The target is a glutathione transferase from Chenopodium quinoa, or possibly one domain of it: MANIVVWMEVKAHRFDPIATKLIHELLFTDFFGKEIDNAFVEENEAQLAKVLDVYKARLAMSKYLACKYFTLADLDHMPALQYLMRTKVKQLIDERPHVSAWCKDGLTRLAWEKVWALQEKRLKWLN

The starting binder is a nanobody: QVQLQESGGGLVQAGGSLRLSCAASGNTFYLDLMGWYRQAPGKEREFVAAISDDGNTRYADSVKGRFTISRDNAKNTVYLQMNSLKPEDTAVYYCASIAYDYWGQGTQVTVSS

Computed backbone of the complex, before any changes:
């Protein structure tokens, strides 16, 4: 219970600010008629790598972030990870085997696939 | 999870103006890319305008020059200023978190001729 709250706070304060910047810059700049700022991307990739090293250390000792079972602490990451895995940021995750396995486990769950199908439909409506 | 609540709809004469507001509460992760959609009776929901958290905007061609999307990130609120309204703008207007399938309940805008 306490570990779930801890890891949701890690997500909110360490992971999300960086993930949001990368998702926006890599996937949505063209929609707004702008070009990707590669220096900005490289900066945020370096910051994300540091965050993923913390996740790597935790996931080497536990299959899931908060405990040995999948919880909200893991599920909360899936919206951002779904987008990030569609970008070159995927390399940062894949070079960390325990993080990669954790990411793939979450993204292939049936409940998440249903949520993603709704979000993907939304994106098609932008055009 | 996030909750979105629209307000500011109503009845206005053609040529008039309305300002819609969308108050957001909950996890701000989902508020990066925000927008407005609308649905007229018997029609599919259509895109109106979008805004990013750093202020970049995009508009549907049918509203360009007449509508302005803006946001106040300190208040987690998105606005749609609608000027030079036409009867064709009559619809339920929805605020949305575009990337993550969160919607408000909608606010009715009716433009009389």
């Amino acid at each position: 219970m306490a570990n779930i709250v801890v890891w949701m706070e890690v997500k909110a304060h360490r992971f999300d600010p960086i993930a949001t910047k990368l998702i926006h810059e890599l996937l949505f700049t063209d929609f707004f008629g702008k070009e990707i700022d590669n220096a900005f991307v490289e900066e945020n990739e370096a910051q994300l790598a540091k965050v993923l090293d913390v996740y790597k250390a935790r996931l080497a000792m536990s299959k899931y972030l908060a405990c040995k079972y999948f919880t909200l602490a893991d599920l909360d990451h899936m919206p951002a990870l779904q987008y990030l895995m569609r970008t070159k940021v995927k390399q940062l995750i894949d070079e960390r085997p325990h993080v990669s396995a954790w990411c793939k486990d979450g993204l292939t769950r049936l409940a998440w696939e249903k949520v993603w199908a709704l979000q993907e439909k939304r994106l098609k409506w932008l055009n | 999870q996030v909750q979105l609540q629209e307000s500011g709809g109503g009845l206005v004469q053609a040529g008039g103006s309305l300002r819609l507001s969308c108050a957001a509460s909950g996890n701000t992760f989902y508020l990066d890319l925000m927008g407005w959609y609308r649905q007229a009776p018997g029609k599919e929901r259509e895109f109106v305008a979008a805004i990013s958290d750093d202020g970049n905007t995009r508009y549907a061609d049918s509203v360009k020059g007449r509508f302005t999307i803006s946001r106040d990130n300190a208040k987690n609120t998105v606005y749609l200023q609608m000027n030079s309204l036409k009867p064709e703008d009559t619809a339920v207007y929805y605020c949305a978190s575009i990337a993550y399938d969160y919607w408000g309940q909608g606010t009715q805008v009716t433009v009389s001729s």

The site is mostly helical. It includes target D16, T20, I23, H24 and F28, a loop bearing F31, F32 and K34, and further surfaces around Y83 and from Q119 to L126. At the start, the binder's CDR1 lies by target D16, T20 and F28, CDR2 meets the loop, and CDR3 reaches target Y83 and R122, while framework residues cover target W125. Numbering runs sequentially along each chain rather than by an antibody scheme. All structures and effects on binding here are computed, not measured.

What does R58K+Y100F do in the first trial? It is predicted to strengthen binding and becomes the current lead. In CDR2, K58 keeps arginine's hydrogen bond to the backbone of target F31. In CDR3, F100 stays against target Y83 and trades P79 for T20 and I23. Shedding the hydroxyl may suit this largely nonpolar patch, but neither mutation is tested alone.

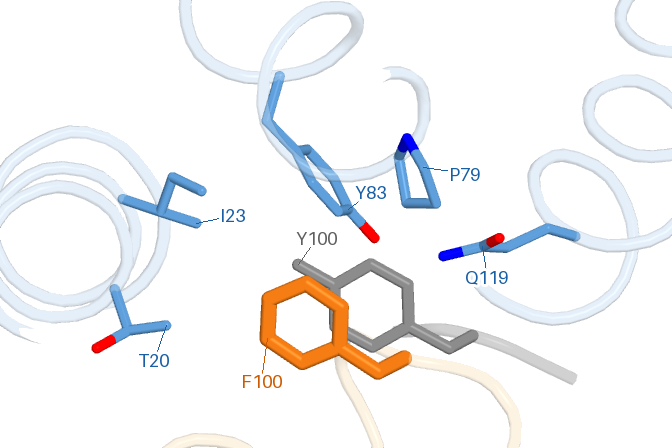
Y100F beside target T20, I23, P79 and Y83, with the old side chain gray, the new one orange and target residues blue. Dashes in these pictures mark polar contacts in a single prediction; the text goes by what most predictions agree on, which may be fewer bonds.

How does D32F+S52D fare? The design ranks higher, and both mutations are carried forward. In CDR1, D32 only grazes target T20, whereas phenylalanine spreads over T20, I23, H24 and F28. In CDR2, D52 retains serine's contact with target F32 and adds a hydrogen bond to target H24. The broader packing, the new polar bond or both could account for the gain.

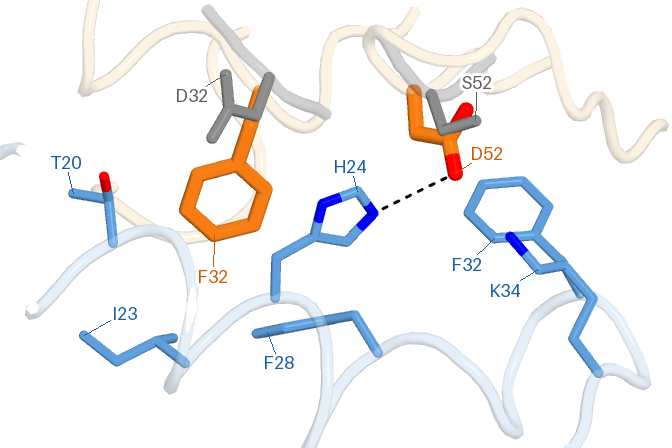
D32F+S52D among target T20, I23, H24, F28 and F32.

What follows from D52E+K58R? Binding is predicted to weaken greatly. In the current lead, these positions hydrogen-bond to target H24 and the backbone of F31, but the variant cannot be placed reliably, so its contacts offer no explanation. Glutamate keeps the charge and may simply be too long.

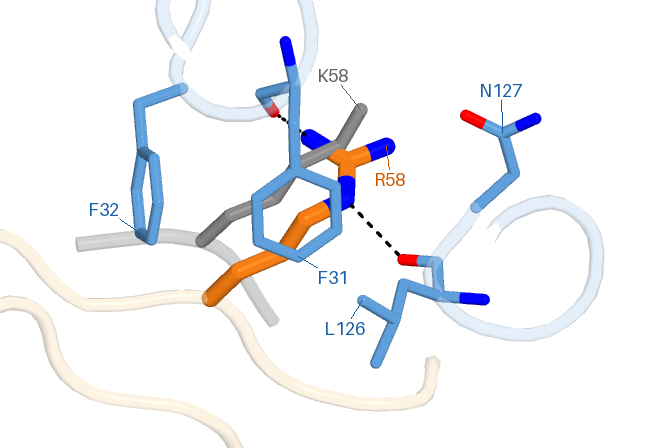
K58R near target F31, F32, L126 and N127.

Where does F32V+D52G rank? It ranks lower than the current lead. Valine still meets target T20 and H24 but misses I23 and F28, and glycine gives up the hydrogen bond to target H24. Both smaller residues probably leave useful surface uncovered.

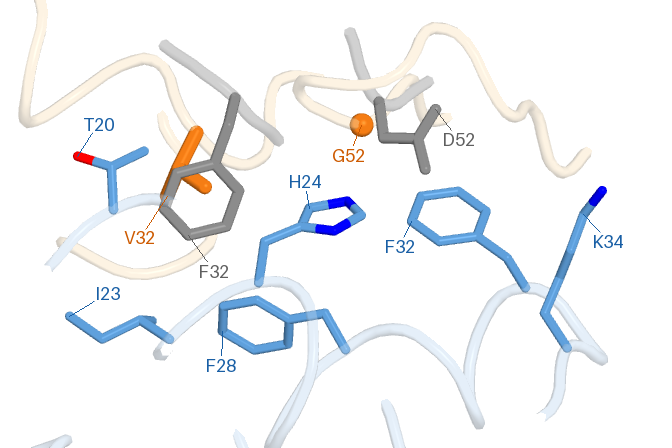
F32V+D52G with target T20, I23, H24, F28 and F32.

And if the same positions become F32P+D52S? This design ranks far lower. Of the surface under the binder's phenylalanine, proline reaches only target H24. Serine touches target F32 but lacks aspartate's bond to H24. Proline may also constrain CDR1, though the pair does not separate these costs.

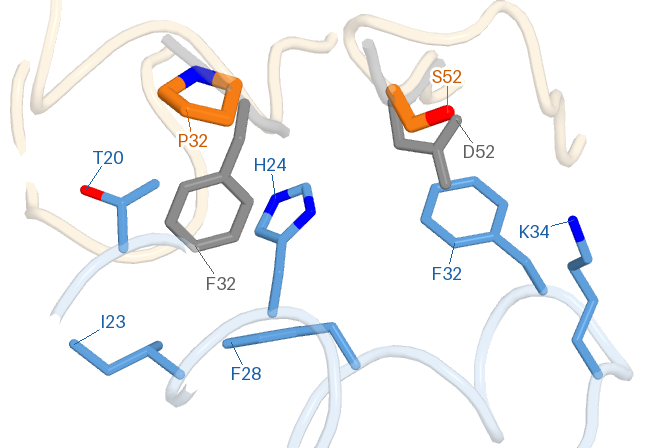
F32P+D52S facing target T20, H24, F28 and F32.

What is the effect of F32Q+L33P? The pair is predicted to weaken binding. Glutamine merely brushes target T20, losing the ring's broad contact. Next to it in CDR1, L33 lies against target F28 and F32, while proline meets H24 and F32. Withdrawing from target F28 at both positions is a plausible cost.

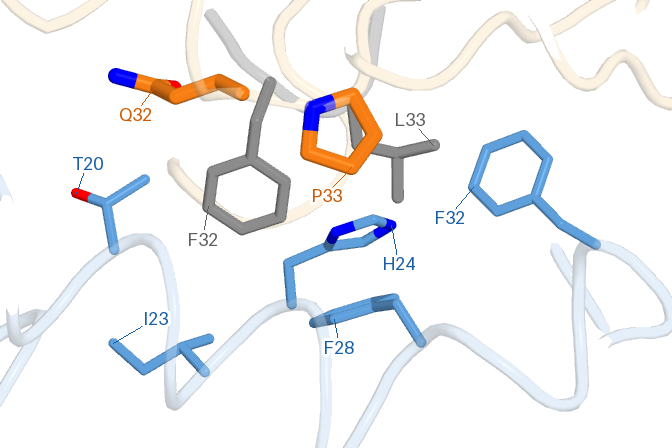
F32Q+L33P alongside target T20, H24, F28 and F32.

How does N56I do on its own? It ranks far lower. This CDR2 asparagine rests against target F32 and K34, and isoleucine keeps only the F32 contact. Binder K58 also loses its bond to the backbone of target F31, although binder D52 gains a salt bridge to target K34. A branched, nonpolar side chain seems a poor neighbor for that lysine.

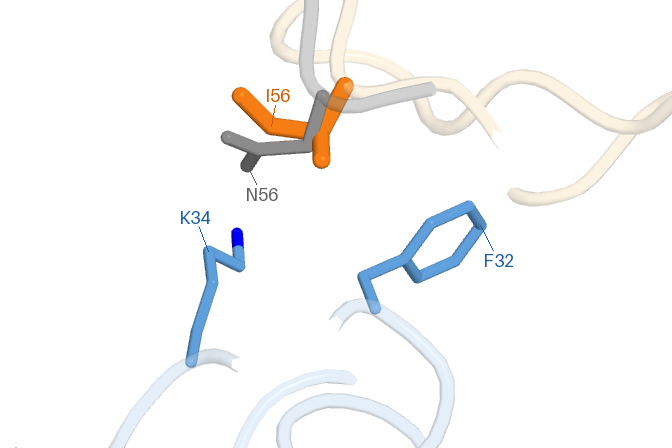
N56I next to target F32 and K34.

What comes of Y30L+A50G? Predicted binding is about unchanged, and the current lead stays. In CDR1, leucine loses tyrosine's hydrogen bonds to target K11 and D16, and in CDR2, glycine loses alanine's contact with target F31. Binder F100 picks up target T20 and A80. Either that compensates, or the lost interactions are worth little, as is common for hydrogen bonds that compete with water.

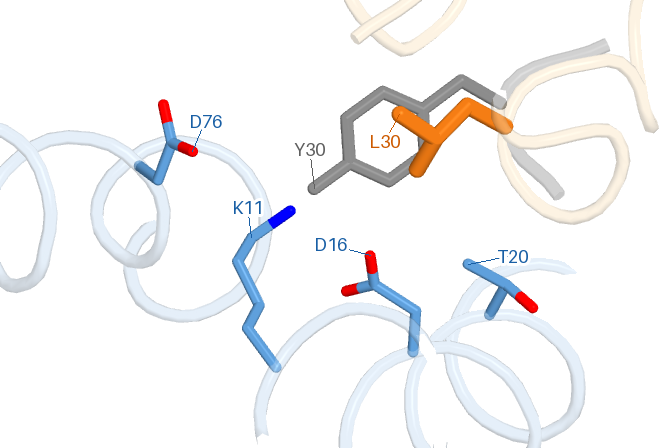
Y30L near target K11, D16 and T20.

How does D52M compare with the current lead? It is predicted to weaken binding sharply. Methionine touches target F28 as well as H24 and F32, but aspartate's hydrogen bond to H24 is gone. CDR1 contacts also shift, with bonds to target K11 and D16 lost. This lone mutation suggests that extra nonpolar contact cannot replace a short, charged group here.

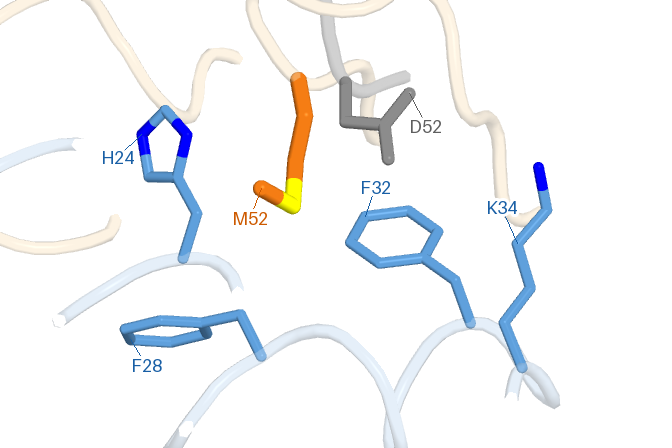
D52M among target H24, F28, F32 and K34.

What happens with F32Q+D52F? The design ranks far lower. It has no dependable modelled arrangement, so no new contacts can be described. The mutations remove both the ring that covers target T20, I23, H24 and F28 and the carboxylate that bonds to H24, which may be enough to unsettle the interface.

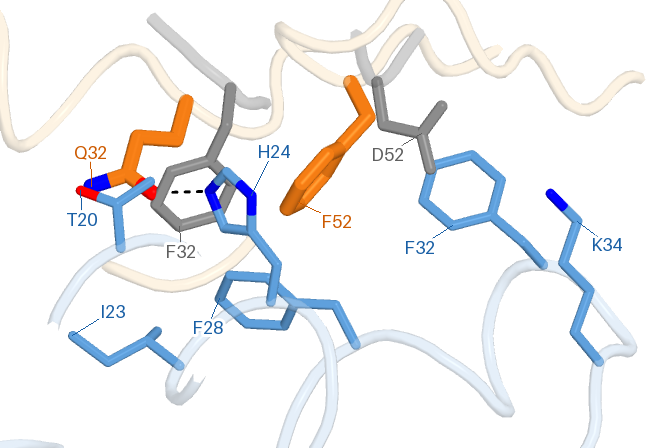
F32Q+D52F with target T20, H24, F28, F32 and K34.

What does N56S bring? It is predicted to strengthen binding, and this design becomes the current lead. Serine keeps the contact with target F32 and forms a hydrogen bond to target K34, which asparagine only touches. Binder D52 gains a salt bridge to the same lysine, and contact with target I23 passes from binder F32 to F100. That salt bridge also appears with N56I, so it is unlikely to explain the gain alone. A small polar partner for the lysine seems to matter.

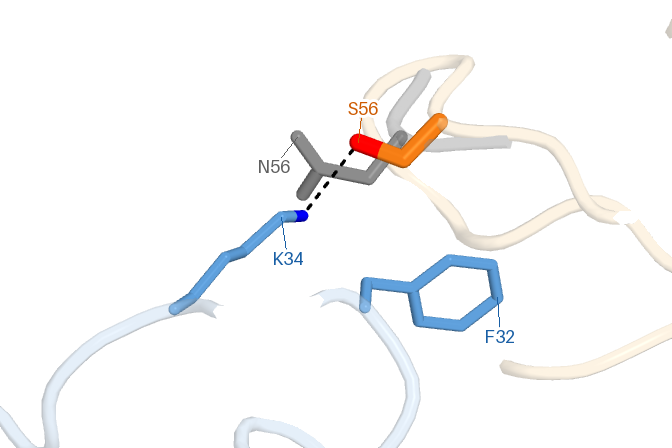
N56S beside target F32 and K34.

What if F32D restores the starting residue? Predicted binding weakens greatly. Aspartate touches target H24 but loses the ring's contacts with T20 and F28, and binder N27 loses its bond to target D16. This trial isolates binder position 32 and suggests that the surface prefers a broad hydrophobic ring to a small charged group.

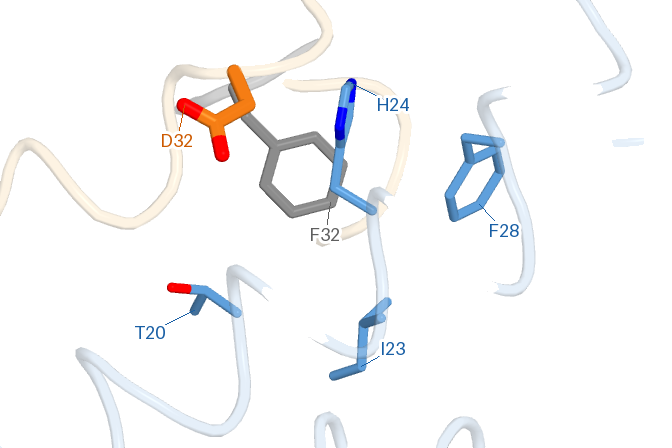
F32D against target T20, I23, H24 and F28.

Where does L33M leave the design? It ranks about the same and is not carried forward. Methionine preserves leucine's contacts with target F28 and F32 and extends to F31. Either nonpolar side chain appears to serve this aromatic cluster, and the extra reach brings no clear benefit.

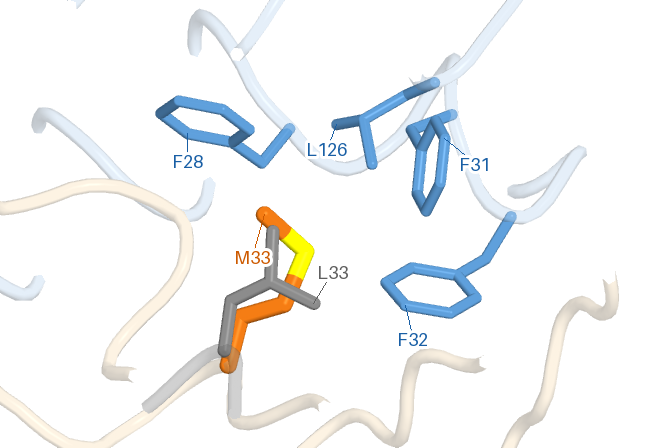
L33M among target F28, F31, F32 and L126.

What is the result of F32D+K58G? A large weakening of binding is predicted. Aspartate only skims target T20 in place of the ring's packing. Glycine hardly reaches target F31 and loses the hydrogen bond that K58 makes, in the current lead, to the backbone of target L126. Binder D52 also loses its bond to target H24. F32D is very costly alone, so the share due to K58G is unclear.

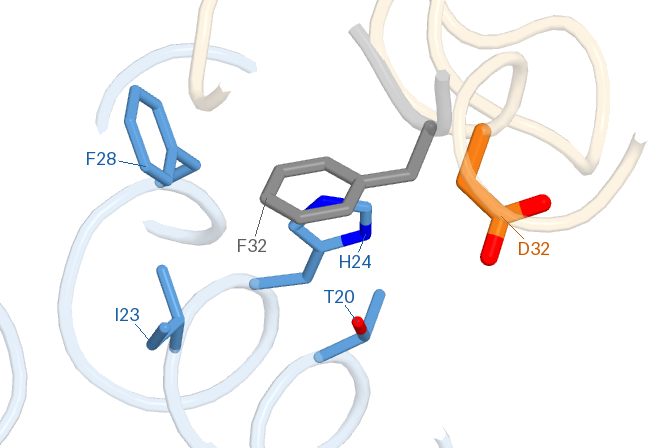
F32D near target T20, I23, H24 and F28.

How does N27D+F32I turn out? It ranks far lower. In CDR1, N27 hydrogen-bonds to target D16, whereas aspartate makes no lasting contact, perhaps because like charges repel. Isoleucine retains target H24 but not T20 or F28. Hydrophobicity without the ring's reach may be insufficient, though either mutation could drive the drop.

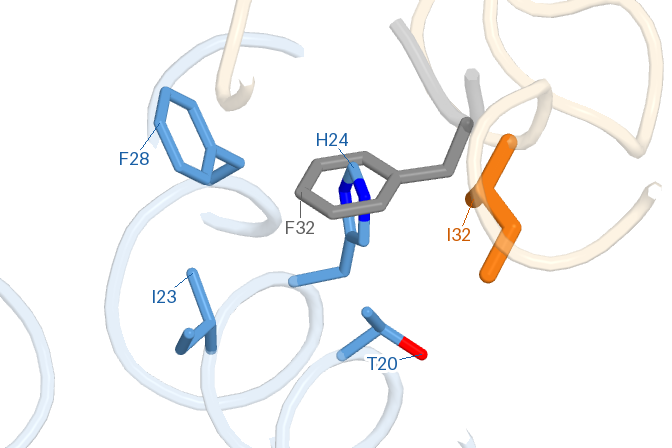
F32I facing target T20, I23, H24 and F28.

What about Y30R+D52Y? Binding is predicted to weaken severely. The mutations replace side chains that bond to target K11 and D16 and to target H24 and K34, respectively, but the variant's placement is too uncertain to show what takes over. Tyrosine might crowd the space that aspartate occupies.

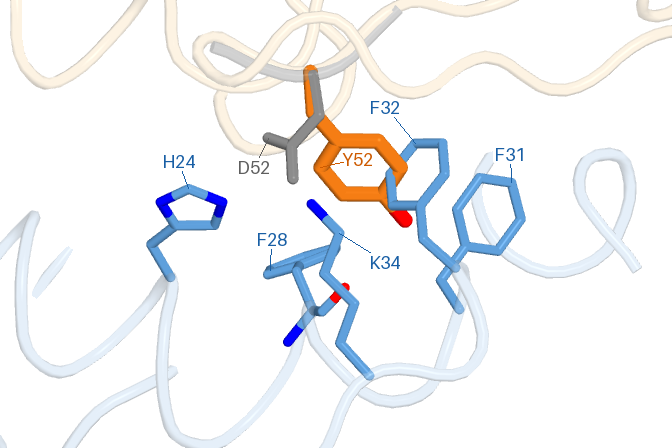
D52Y laid onto the current lead's pose, with target H24, F28, F31, F32 and K34.

What does the swap D52S+S56D do? The variant ranks far lower. Binder D56 makes a salt bridge to target K34 in place of serine's hydrogen bond, but binder S52 touches only target F32, losing the links to H24 and K34. CDR1 bonds to target K11 and D16 disappear too. Net charge is unchanged, so where the carboxylate sits appears to matter.

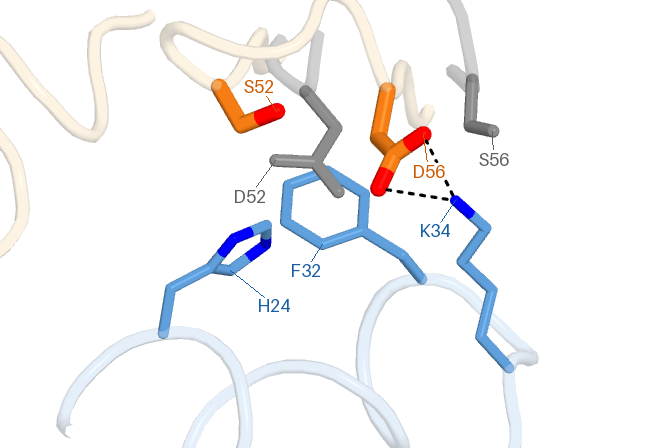
D52S+S56D around target H24, F32 and K34.

How does the design respond to D52N+I98A? It is predicted to bind much more weakly. Asparagine keeps the hydrogen bond to target H24 but, being neutral, forms no salt bridge with K34. In CDR3, I98 rests on target L126 and bonds through its backbone to Q119, while alanine only grazes L123 and L126. Lost charge and lost packing are both plausible causes.

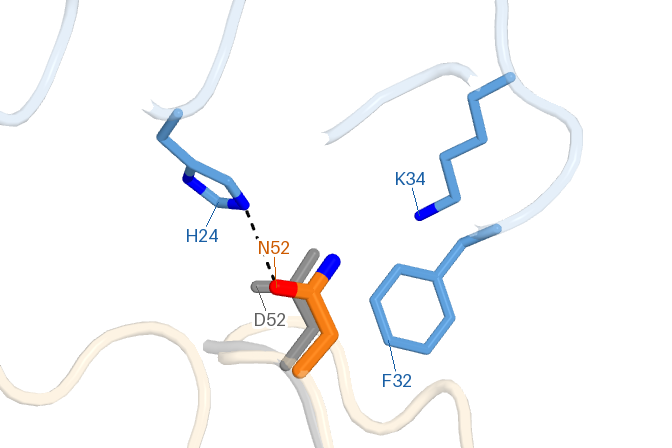
D52N beside target H24, F32 and K34.

How does F32P+D52S fare now that the binder carries S56? Again it ranks far lower. Proline keeps target H24 but loses T20 and F28, and S52 keeps target F32 but loses the bonds to H24 and K34. Serine at binder position 56 evidently does not make up for these losses.

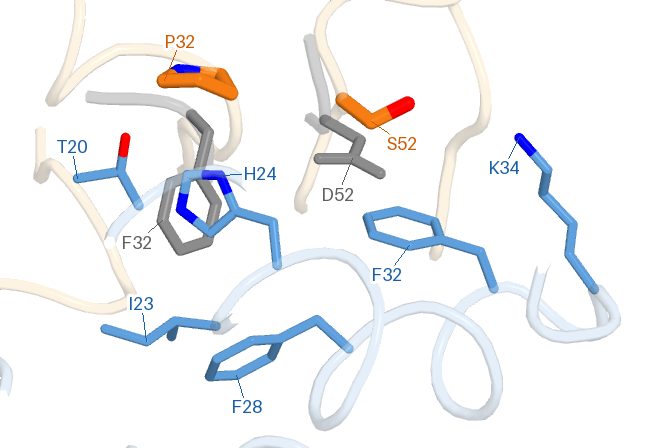
F32P+D52S with target T20, H24, F28, F32 and K34.

The best design overall carries D32F+S52D+N56S+R58K+Y100F, ranks far higher than the start and has a confidently predicted interface: QVQLQESGGGLVQAGGSLRLSCAASGNTFYLFLMGWYRQAPGKEREFVAAIDDDGSTKYADSVKGRFTISRDNAKNTVYLQMNSLKPEDTAVYYCASIAFDYWGQGTQVTVSS

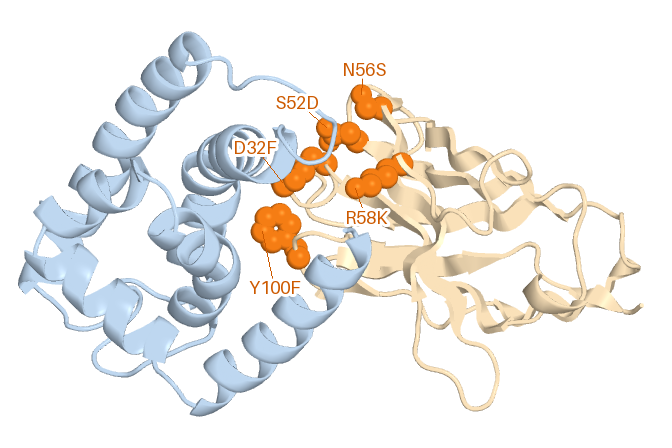
The whole final complex, with the target pale blue, the binder pale orange and the side chains that differ from the start as orange spheres.

Against this target, the predictions favor aromatic packing beside a compact polar network. Binder position 32 does best with phenylalanine spanning target T20, H24 and F28. Position 52 does best with aspartate, which links target H24 and K34, and position 56 with a small polar serine that joins binder D52 and D54 around that lysine.

Binder K58, by target F31 and L126, and binder F100, on target I23, P79 and Y83, are favored as a pair. The modelled interface also sets binder I98 against target L126, binder D101 against target R122, and framework Y37, R45 and F47 against target W125, though no trial isolates their worth. Binder position 33 accepts leucine or methionine, and positions 30 and 50 tolerate leucine and glycine together.

The predictions advise against a smaller or polar replacement for the binder's ring at 32, against removing, enlarging or relocating its aspartate at 52, and against a branched hydrophobic residue at 56.